The target was pyruvate-formate lyase-activating enzyme from Actinomycetota, or possibly one domain of it: MTPTTTLAARVAAWQPVSMLDWPGRVAATAFISGCPFRCAYCHNPDLIAARPHGEEADALIEHLVSRRGWIDGVVITGGEPTSDPELVPLLETLNDIGIPVKLDTNGSRPETLARVLENGLVQMVALDVKTVPERYDALTGWPGSARAVDESIQVVLDSGVDHEFRTTAWPGALTVDDFPRIARRLERGRRYVIQQFRPEQTLRPEAADVLPFSPDTLRSIAALCNEHIPTVVRGAA

The starting design was a minibinder of 69 residues: MSRYVYFDELGLAIRIADGDEPEDEEEEAEAFELLDFLSEEELREVKRRALRYAAEYPDQVVTVGPRRR

Computed backbone of the complex, before any changes:
């Protein structure tokens, strides 16, 4: 019998069941605290500060084991999971219990992402590509974020992992013409998702005052992006 | 607007709704209890149908819960 080690990953909260966060699976969703980015439109501002969260990671594992017949995936998202030095032990535990993992990441840690993918620790990646390179560092408040995300794009494209790239369509960081520029950088990818910005709780309150792109505009943008990579709009009924 | 699909013999329903729905911990616990009593074949069918509706209505929230009238 080997000793059981309590997981130290910063799981701040988790949702027991979602059919939305990983299409085609009944999944739990876990939110990791800590993020190097300070995007004005961030909808998870409470997750930016890295904090220990005691027993939540262990509780998630217990939930997944007890619900194996129903739950068939877990989405690891939050702030930024790759910012947690305990991410790999968490992913190894999830693989040991046989549950598939989708990792949501902002791409700020390409070397961590590469290690995760090289070791086969996740079955799907959603990588945020927030804007064009020249606006990236100002949007994130993190110098070098444009370069880090470009490296992460290449890591995903070269890995063969199932994936999607996602852009939140916030007009404060994007013009209509920026989206085809992003899509061109992603053209070897499998999917590009344009997510409608929802003006609710945001890190900077004034970000919620920005008028979203109309659904018709988003559909037109997606048509242009489809010339480079299969593209869909999400959240713009 | 919510839409419901019923599993008459199982006491369960699939709910298809627009946007956020308040979580009800009692309904969630009851749903897990009902799911625990399903055969493997019944559980597979409930999951298959729920995921089909989630794919058909990708901008809505699909959940499985106890049947209520």
């Amino acid at each position: 019998m080997t000793p059981t080690t309590t997981l130290a990953a910063r799981v701040a909260a988790w949702q027991p069941v979602s059919m939305l966060d990983w299409p085609g699976r009944v999944a739990a969703t876990a939110f990791i605290s800590g993020c190097p980015f300070r995007c004005a439109y961030c909808h998870n501002p409470d997750l930016i500060a890295a904090r220990p969260h005691g027993e939540e990671a262990d509780a998630l594992i217990e939930h997944l084991v007890s619900r194996r017949g129903w739950i068939d995936g877990v989405v690891i998202t939050g702030g930024e999971p790759t910012s947690d030095p305990e991410l790999v032990p968490l992913l190894e535990t999830l693989n040991d219990i046989g549950i598939p993992v989708k990792l949501d990441t902002n791409g700020s840690r390409p070397e961590t992402l590469a290690r995760v993918l090289e070791n086969g620790l996740v079955q799907m990646v959603a990588l945020d590509v927030k804007t064009v390179p020249e606006r990236y560092d100002a949007l994130t408040g993190w110098p070098g974020s444009a370069r880090a995300v470009d490296e992460s794009i290449q890591v995903v494209l070269d890995s063969g992992v199932d994936h999607e790239f996602r852009t939140t369509a916030w007009p404060g960081a994007l013009t209509v013409d920026d989206f085809p520029r992003i899509a061109r950088r992603l053209e070897r990818g499998r999917r590009y998702v344009i997510q409608q910005f929802r003006p609710e709780q945001t890190l900077r309150p004034e970000a919620a005052d920005v008028l979203p792109f109309s659904p018709d505009t988003l559909r037109s943008i997606a048509a242009l992006c489809n010339e480079h990579i299969p593209t869909v709009v999400r959240g713009a009924a | 607007m919510s839409r419901y699909v019923y599993f008459d013999e199982l006491g369960l329903a699939i709910r298809i709704a627009d946007g956020d729905e308040p979580e009800d911990e009692e309904e969630e616990a009851e749903a897990f209890e009902l799911l625990d009593f399903l055969s493997e074949e019944e559980l597979r069918e409930v999951k298959r149908r729920a995921l089909r509706y989630a794919a058909e209505y990708p901008d809505q929230v699909v959940t499985v819960g106890p049947r209520r009238r």

The site on the target combined a helical stretch bearing H63, R67, G69 and W70 with neighboring loops, which supplied the nonpolar P16, V17, M19 and V26 and the acidic D72. From its first helix, the binder set F32 against target P16, V17, H63 and R67, and paired D36 with R67. Binder L35, L43, V46, K47 and V64 gathered around target W70, while binder A50, L51 and V62 met target M19. A loop residue of the binder, D59, hydrogen bonded to the backbone of target G235.

Each round edited the reference, meaning the best design so far. All structures and outcomes were computed predictions, and none was tested experimentally.

## Round 1: K47M/A54L

Predicted binding was much weaker with K47M/A54L, both in the second helix, and the starting design remained the reference. Binder K47 had lain against target V26 and W70, hydrogen bonded to the backbone of G69 and W70, and formed a salt bridge with D72. Binder A54 had only grazed target M19. The variant could not be placed reliably. Methionine keeps a long nonpolar chain but lacks lysine's charged tip, which plausibly explained the loss, although the larger leucine may have contributed.

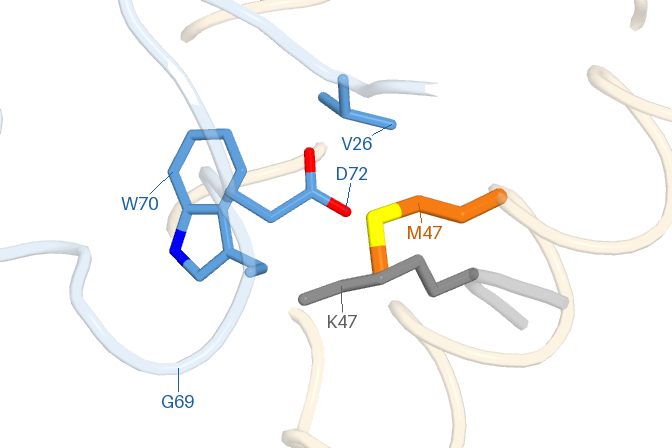
Binder K47M beside target V26, G69, W70 and D72, with the old side chain gray, the new one orange and the target residues blue. Dashes in these pictures mark polar contacts in a single prediction; a bond that most other predictions lack is treated as absent in the text.

## Round 2: F32S/E33P/D36A

F32S/E33P/D36A, in the first helix, weakened predicted binding and was discarded. No dependable arrangement of the complex emerged. Serine removed the ring that had covered target P16, V17, H63 and R67, and alanine removed the charge paired with R67. Binder E33 had no regular partner, but proline can disrupt a helix, so any of the three could have been responsible.

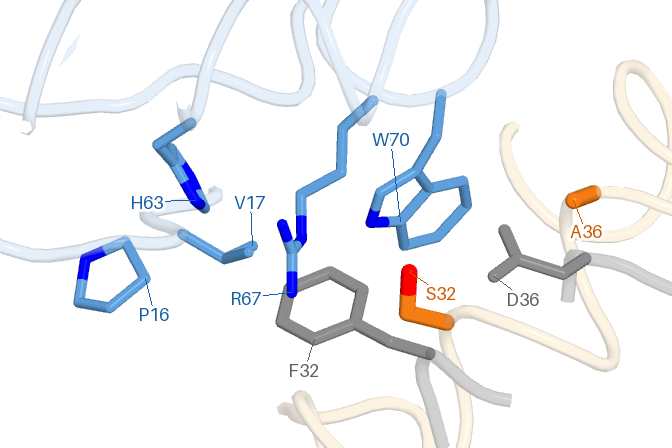
Binder F32S/D36A with target P16, V17, H63, R67 and W70.

## Round 3: F32W/D36R/V46S

With F32W/D36R/V46S, predicted binding became far weaker, and the reference stood. The binder's position was uncertain, leaving only the old contacts to reason from. Arginine put a positive charge where an acid had met target R67, and serine withdrew a nonpolar second-helix contact from target W70. Tryptophan may also have been too large for the space binder F32 had filled.

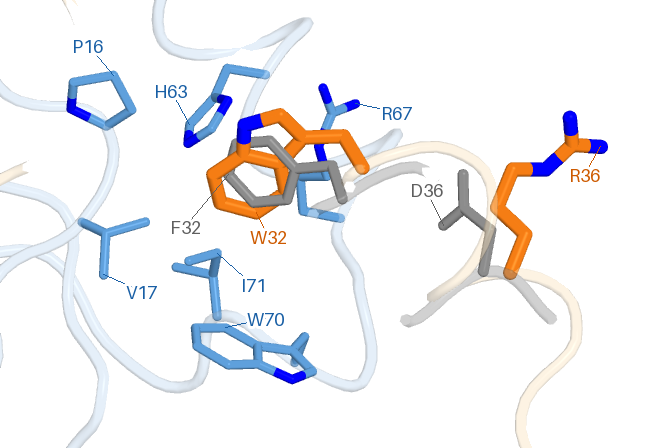
Binder F32W/D36R near target P16, V17, H63, R67, W70 and I71.

## Round 4: A17G/F32L/E33A

A17G/F32L/E33A gave weaker predicted binding and was not kept. Binder positions 17, in the second strand, and 33 made no consistent contact before or after. Leucine at 32 retained target R67 but lost P16, V17 and H63, suggesting that it could not span the patch as the flat ring had. Binder E28 also left target P16, while binder D59 gained a salt bridge with target R198. Glycine may additionally have loosened the strand.

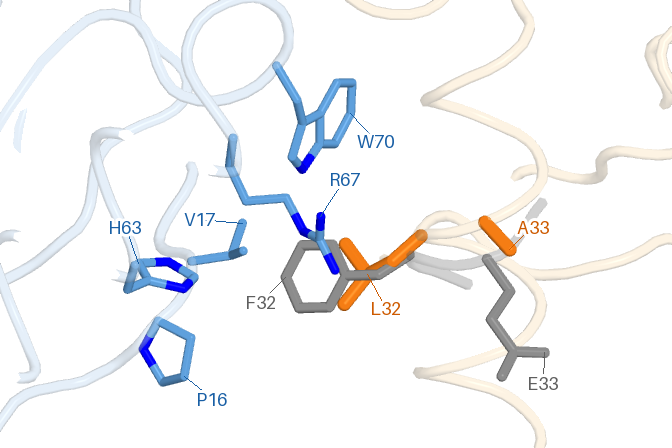
Binder F32L/E33A with target P16, V17, H63, R67 and W70.

## Round 5: G19L/E28Q/V61W

Predicted binding was stronger with G19L/E28Q/V61W, which became the reference. In the binder's third strand, V61 had lacked a regular partner, whereas W61 rested against target L20. The new loop leucine at binder position 19 brushed the same residue. In the first helix, Q28 gave up target P16 for a faint touch on V17, and binder A54 replaced V62 in packing against target M19. Covering the nonpolar L20 with a broad ring was a plausible source of the gain, though no edit was tested alone.

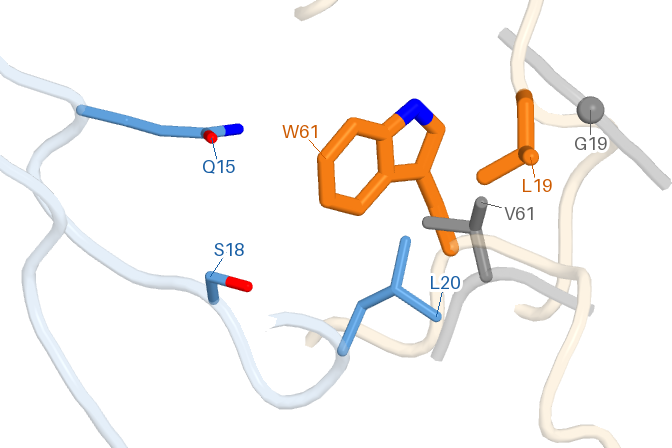
Binder V61W/G19L beside target Q15, S18 and L20.

## Round 6: L19Y/E23F/P58M

The loop edits L19Y/E23F/P58M weakened predicted binding and were dropped. Binder Y19 settled against target L20, the previously unengaged position 23 reached target P16, and binder Q28 closed on target V17. Position 58 skimmed target L20 as either proline or methionine. These added contacts did not explain the result.

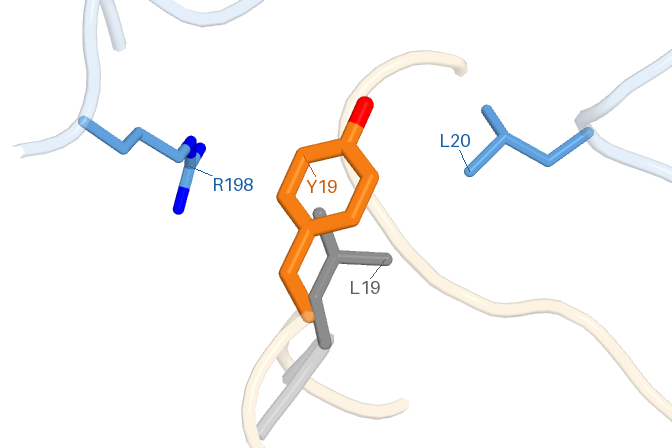
Binder L19Y with target L20 and R198.

## Round 7: V64A

V64A alone made predicted binding much weaker, so valine was retained. From the binder's third strand, V64 had pressed against target W70, and with alanine there was no trustworthy placement. The removal of just two methyl groups suggested that close nonpolar packing around W70 mattered greatly, although valine may also have supported the binder's own sheet.

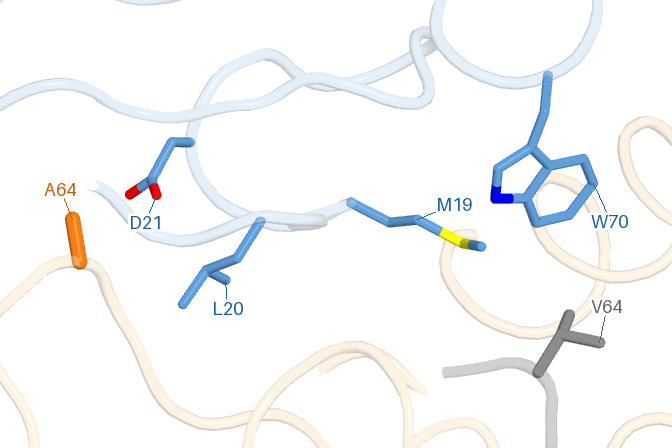
Binder V64A laid onto the earlier design's pose, with target M19, L20, D21 and W70.

## Round 8: Q28H/F32N/K47M

Q28H/F32N/K47M led to far weaker predicted binding and was rejected. Binder Q28 had been marginal, but F32 in this reference covered target P16, V17, H63, R67 and W70 and made a backbone hydrogen bond to R67. The variant, whose position was unresolved, traded that ring for a small polar group and lost the lysine charge facing target D72. Both variants containing K47M thus fared very poorly, but neither isolated it.

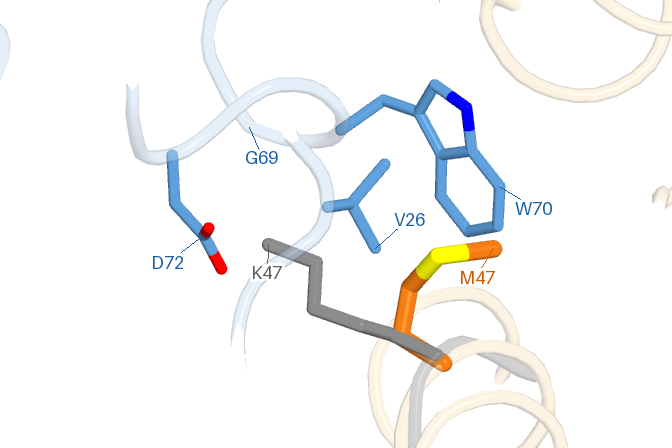
Binder K47M laid onto the earlier design's pose, with target V26, G69, W70 and D72.

## Round 9: S2R

Predicted binding was essentially unchanged by S2R, and the edit was not adopted. Neither side chain engaged the target from this loop at the binder's N terminus, so the added charge apparently had nothing to act on.

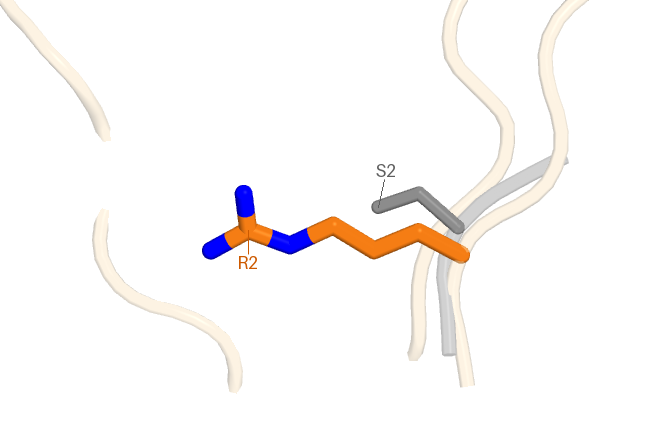
Binder S2R, with no target residue close enough to be drawn.

## Round 10: E23T/F32V

With E23T/F32V, predicted binding was weaker, and the reference stayed. Binder V32 kept target P16, R67 and W70 but lost V17, H63 and the backbone hydrogen bond. Binder L43 and K47 also parted from target G69, and binder V46 from target W70, while binder D20 came near the like-charged target E200. These changes apparently outweighed a new hydrogen bond from binder T23 to target Q15 and closer packing of binder L19 and Q28 on target L20 and P16, respectively.

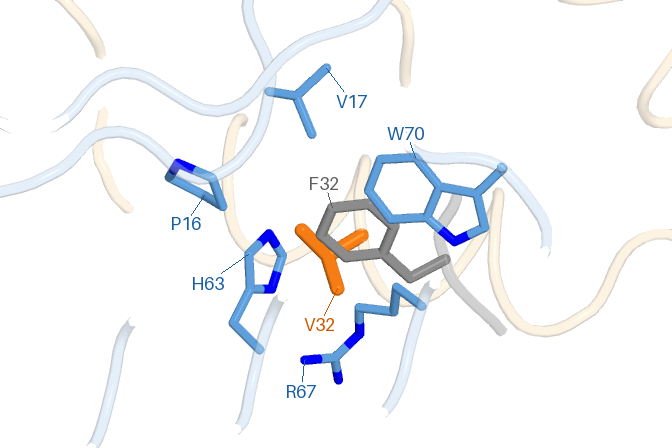
Binder F32V among target P16, V17, H63, R67 and W70.

## Round 11: F37R/Q60Y

F37R/Q60Y strengthened predicted binding, and both edits were carried forward. Binder position 37, in the first helix, remained without a lasting contact, and loop position 60 still only grazed target L20, so the interface offered no explanation. Arginine may have suited this acid-rich helix better than phenylalanine, but the effects of the two edits were not separated.

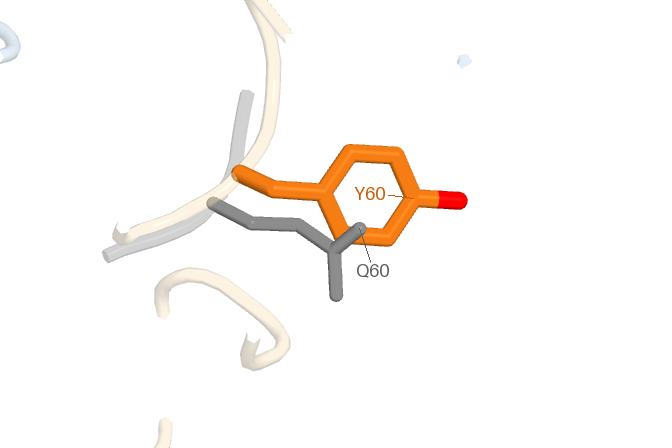
Binder Q60Y, with no target residue near enough to be shown.

## Round 12: A50G/V62S

Predicted binding was much weaker after A50G/V62S, which was set aside. Binder A50, in the second helix, had sat against target M19, with binder V62 lightly touching it. The variant bound in a different arrangement, in which G50 scarcely reached target M19 and S62 brushed target D21. Both edits removed nonpolar surface, and glycine tends to destabilize helices, so the binder may have lost the surface that located it on M19.

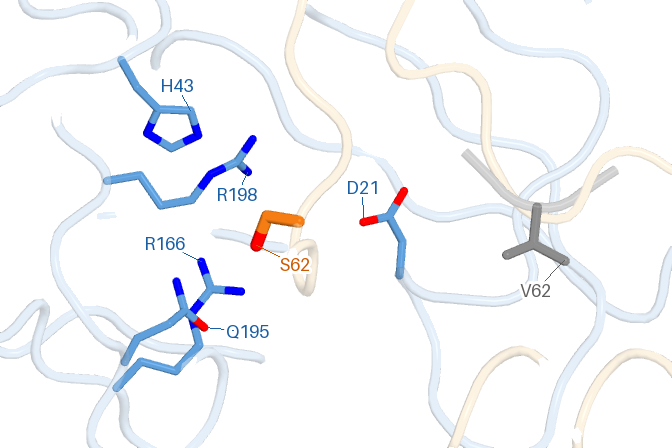
Binder V62S, with the old binder laid onto the new pose, near target D21, H43, R166, Q195 and R198.

## Round 13: L43M/K47Y

L43M/K47Y, in the second helix, produced far weaker predicted binding and left the reference in place. Binder L43 had fitted against target G69 and W70, and the variant had no reliable position. Tyrosine could not reproduce lysine's salt bridge with target D72, and its ring may have crowded W70. A cost from the more flexible methionine could not be excluded.

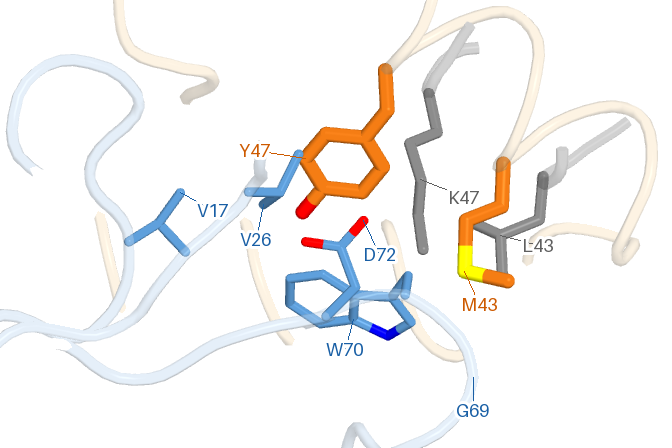
Binder K47Y/L43M with target V17, V26, G69, W70 and D72.

## Round 14: L19Q/L35Y/V62Y

For L19Q/L35Y/V62Y, predicted binding was much weaker, and none of the edits was kept. Binder L35 had met target W70 from the first helix, whereas binder L19 had only skirted target L20 and R198, and binder V62 target M19. The complex could not be modelled with confidence. The bulky tyrosines may have overfilled the space near W70 and M19 or disturbed the binder's fold.

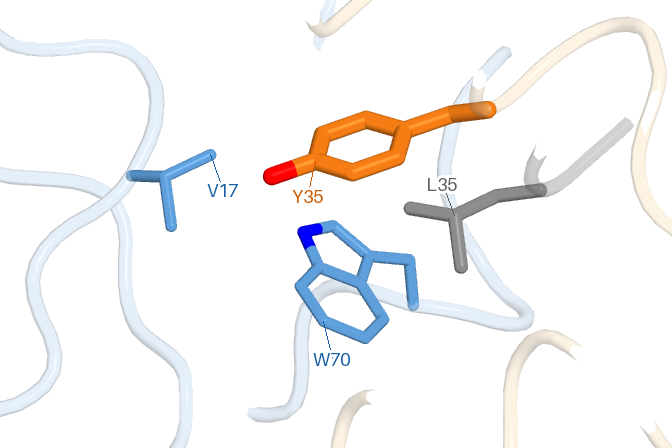
Binder L35Y beside target V17 and W70.

## Round 15: P22R

P22R made predicted binding stronger and entered the reference. The binder's loop proline had no regular contact, while arginine lightly touched target Q15. Elsewhere, binder Q28 packed against target P16, and binder D59 gained a hydrogen bond to the backbone of target A237. Because the arginine's own contact was so small, the benefit may have been indirect, perhaps through a freer loop or a lower negative charge in this acidic segment.

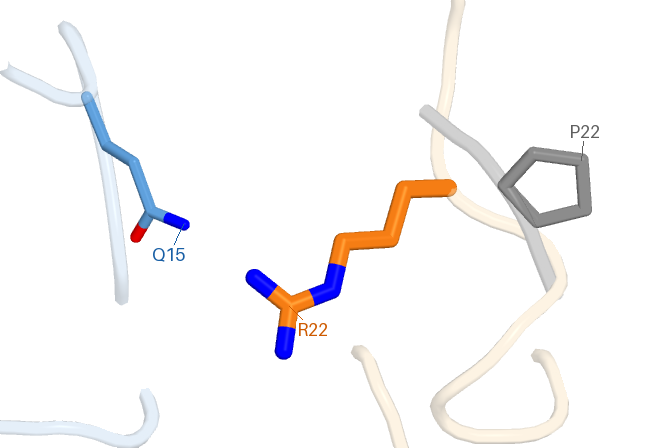
Binder P22R with target Q15.

## Round 16: R44A

R44A left predicted binding about the same and was not carried forward. Although it lay in the binder's second helix next to L43, position 44 made no consistent target contact as either residue, which fitted its tolerance of the edit.

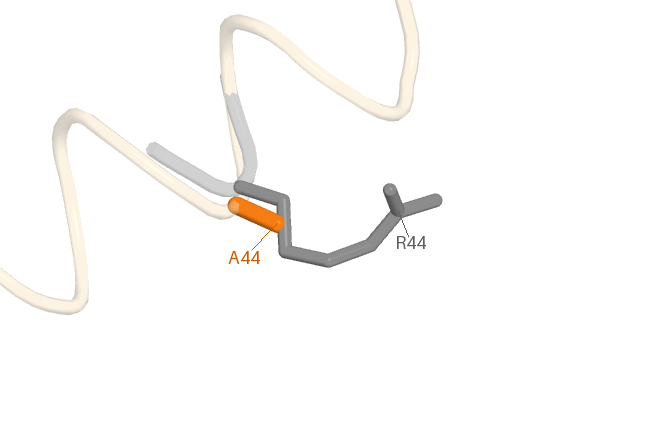
Binder R44A, with no target residue within drawing distance.

## The final design and what the target favored

The best design came from round 15 and carried G19L/P22R/E28Q/F37R/Q60Y/V61W. Its predicted binding was far stronger than that of the start, and its interface was modelled with confidence.

Its sequence was: MSRYVYFDELGLAIRIADLDEREDEEEQAEAFELLDRLSEEELREVKRRALRYAAEYPDYWVTVGPRRR

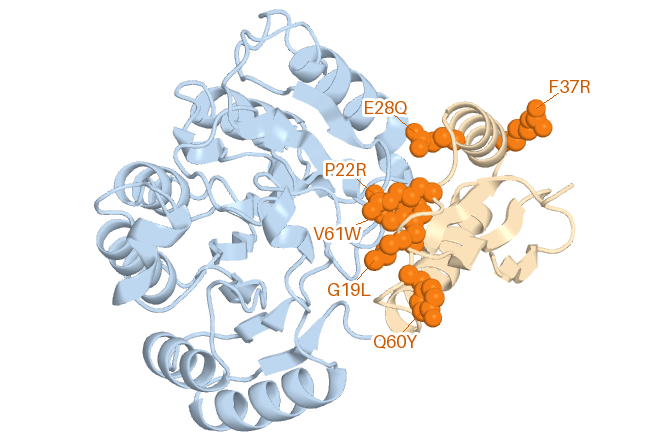
The whole final complex, with the target pale blue, the binder pale orange and the side chains that differ from the start as orange spheres.

The predictions favored a binder that enclosed target W70 with closely fitting aliphatic side chains, here L35, L43, V46 and V64, of which only V64 was tested alone. Beside these they favored lysine at binder position 47, able to lie along W70 while reaching the target's backbone and D72. At binder position 32 they favored phenylalanine across target P16, V17, H63 and R67, with an acid at 36 opposite R67. The evidence for these three positions came from combined edits.

On the target's loops, the favored design covered M19 with the nonpolar A50, L51 and A54, laid W61 against target S18 and L20, and used D59 to hydrogen bond to the backbone of target G235 and A237. Predicted gains came from edits around the edge of the interface that left its central residues intact, although added contact there did not always help. The predictions argued against shrinking or enlarging the side chains around target W70, removing the charges that faced target D72 and R67, replacing binder F32, or stripping the nonpolar cover from target M19.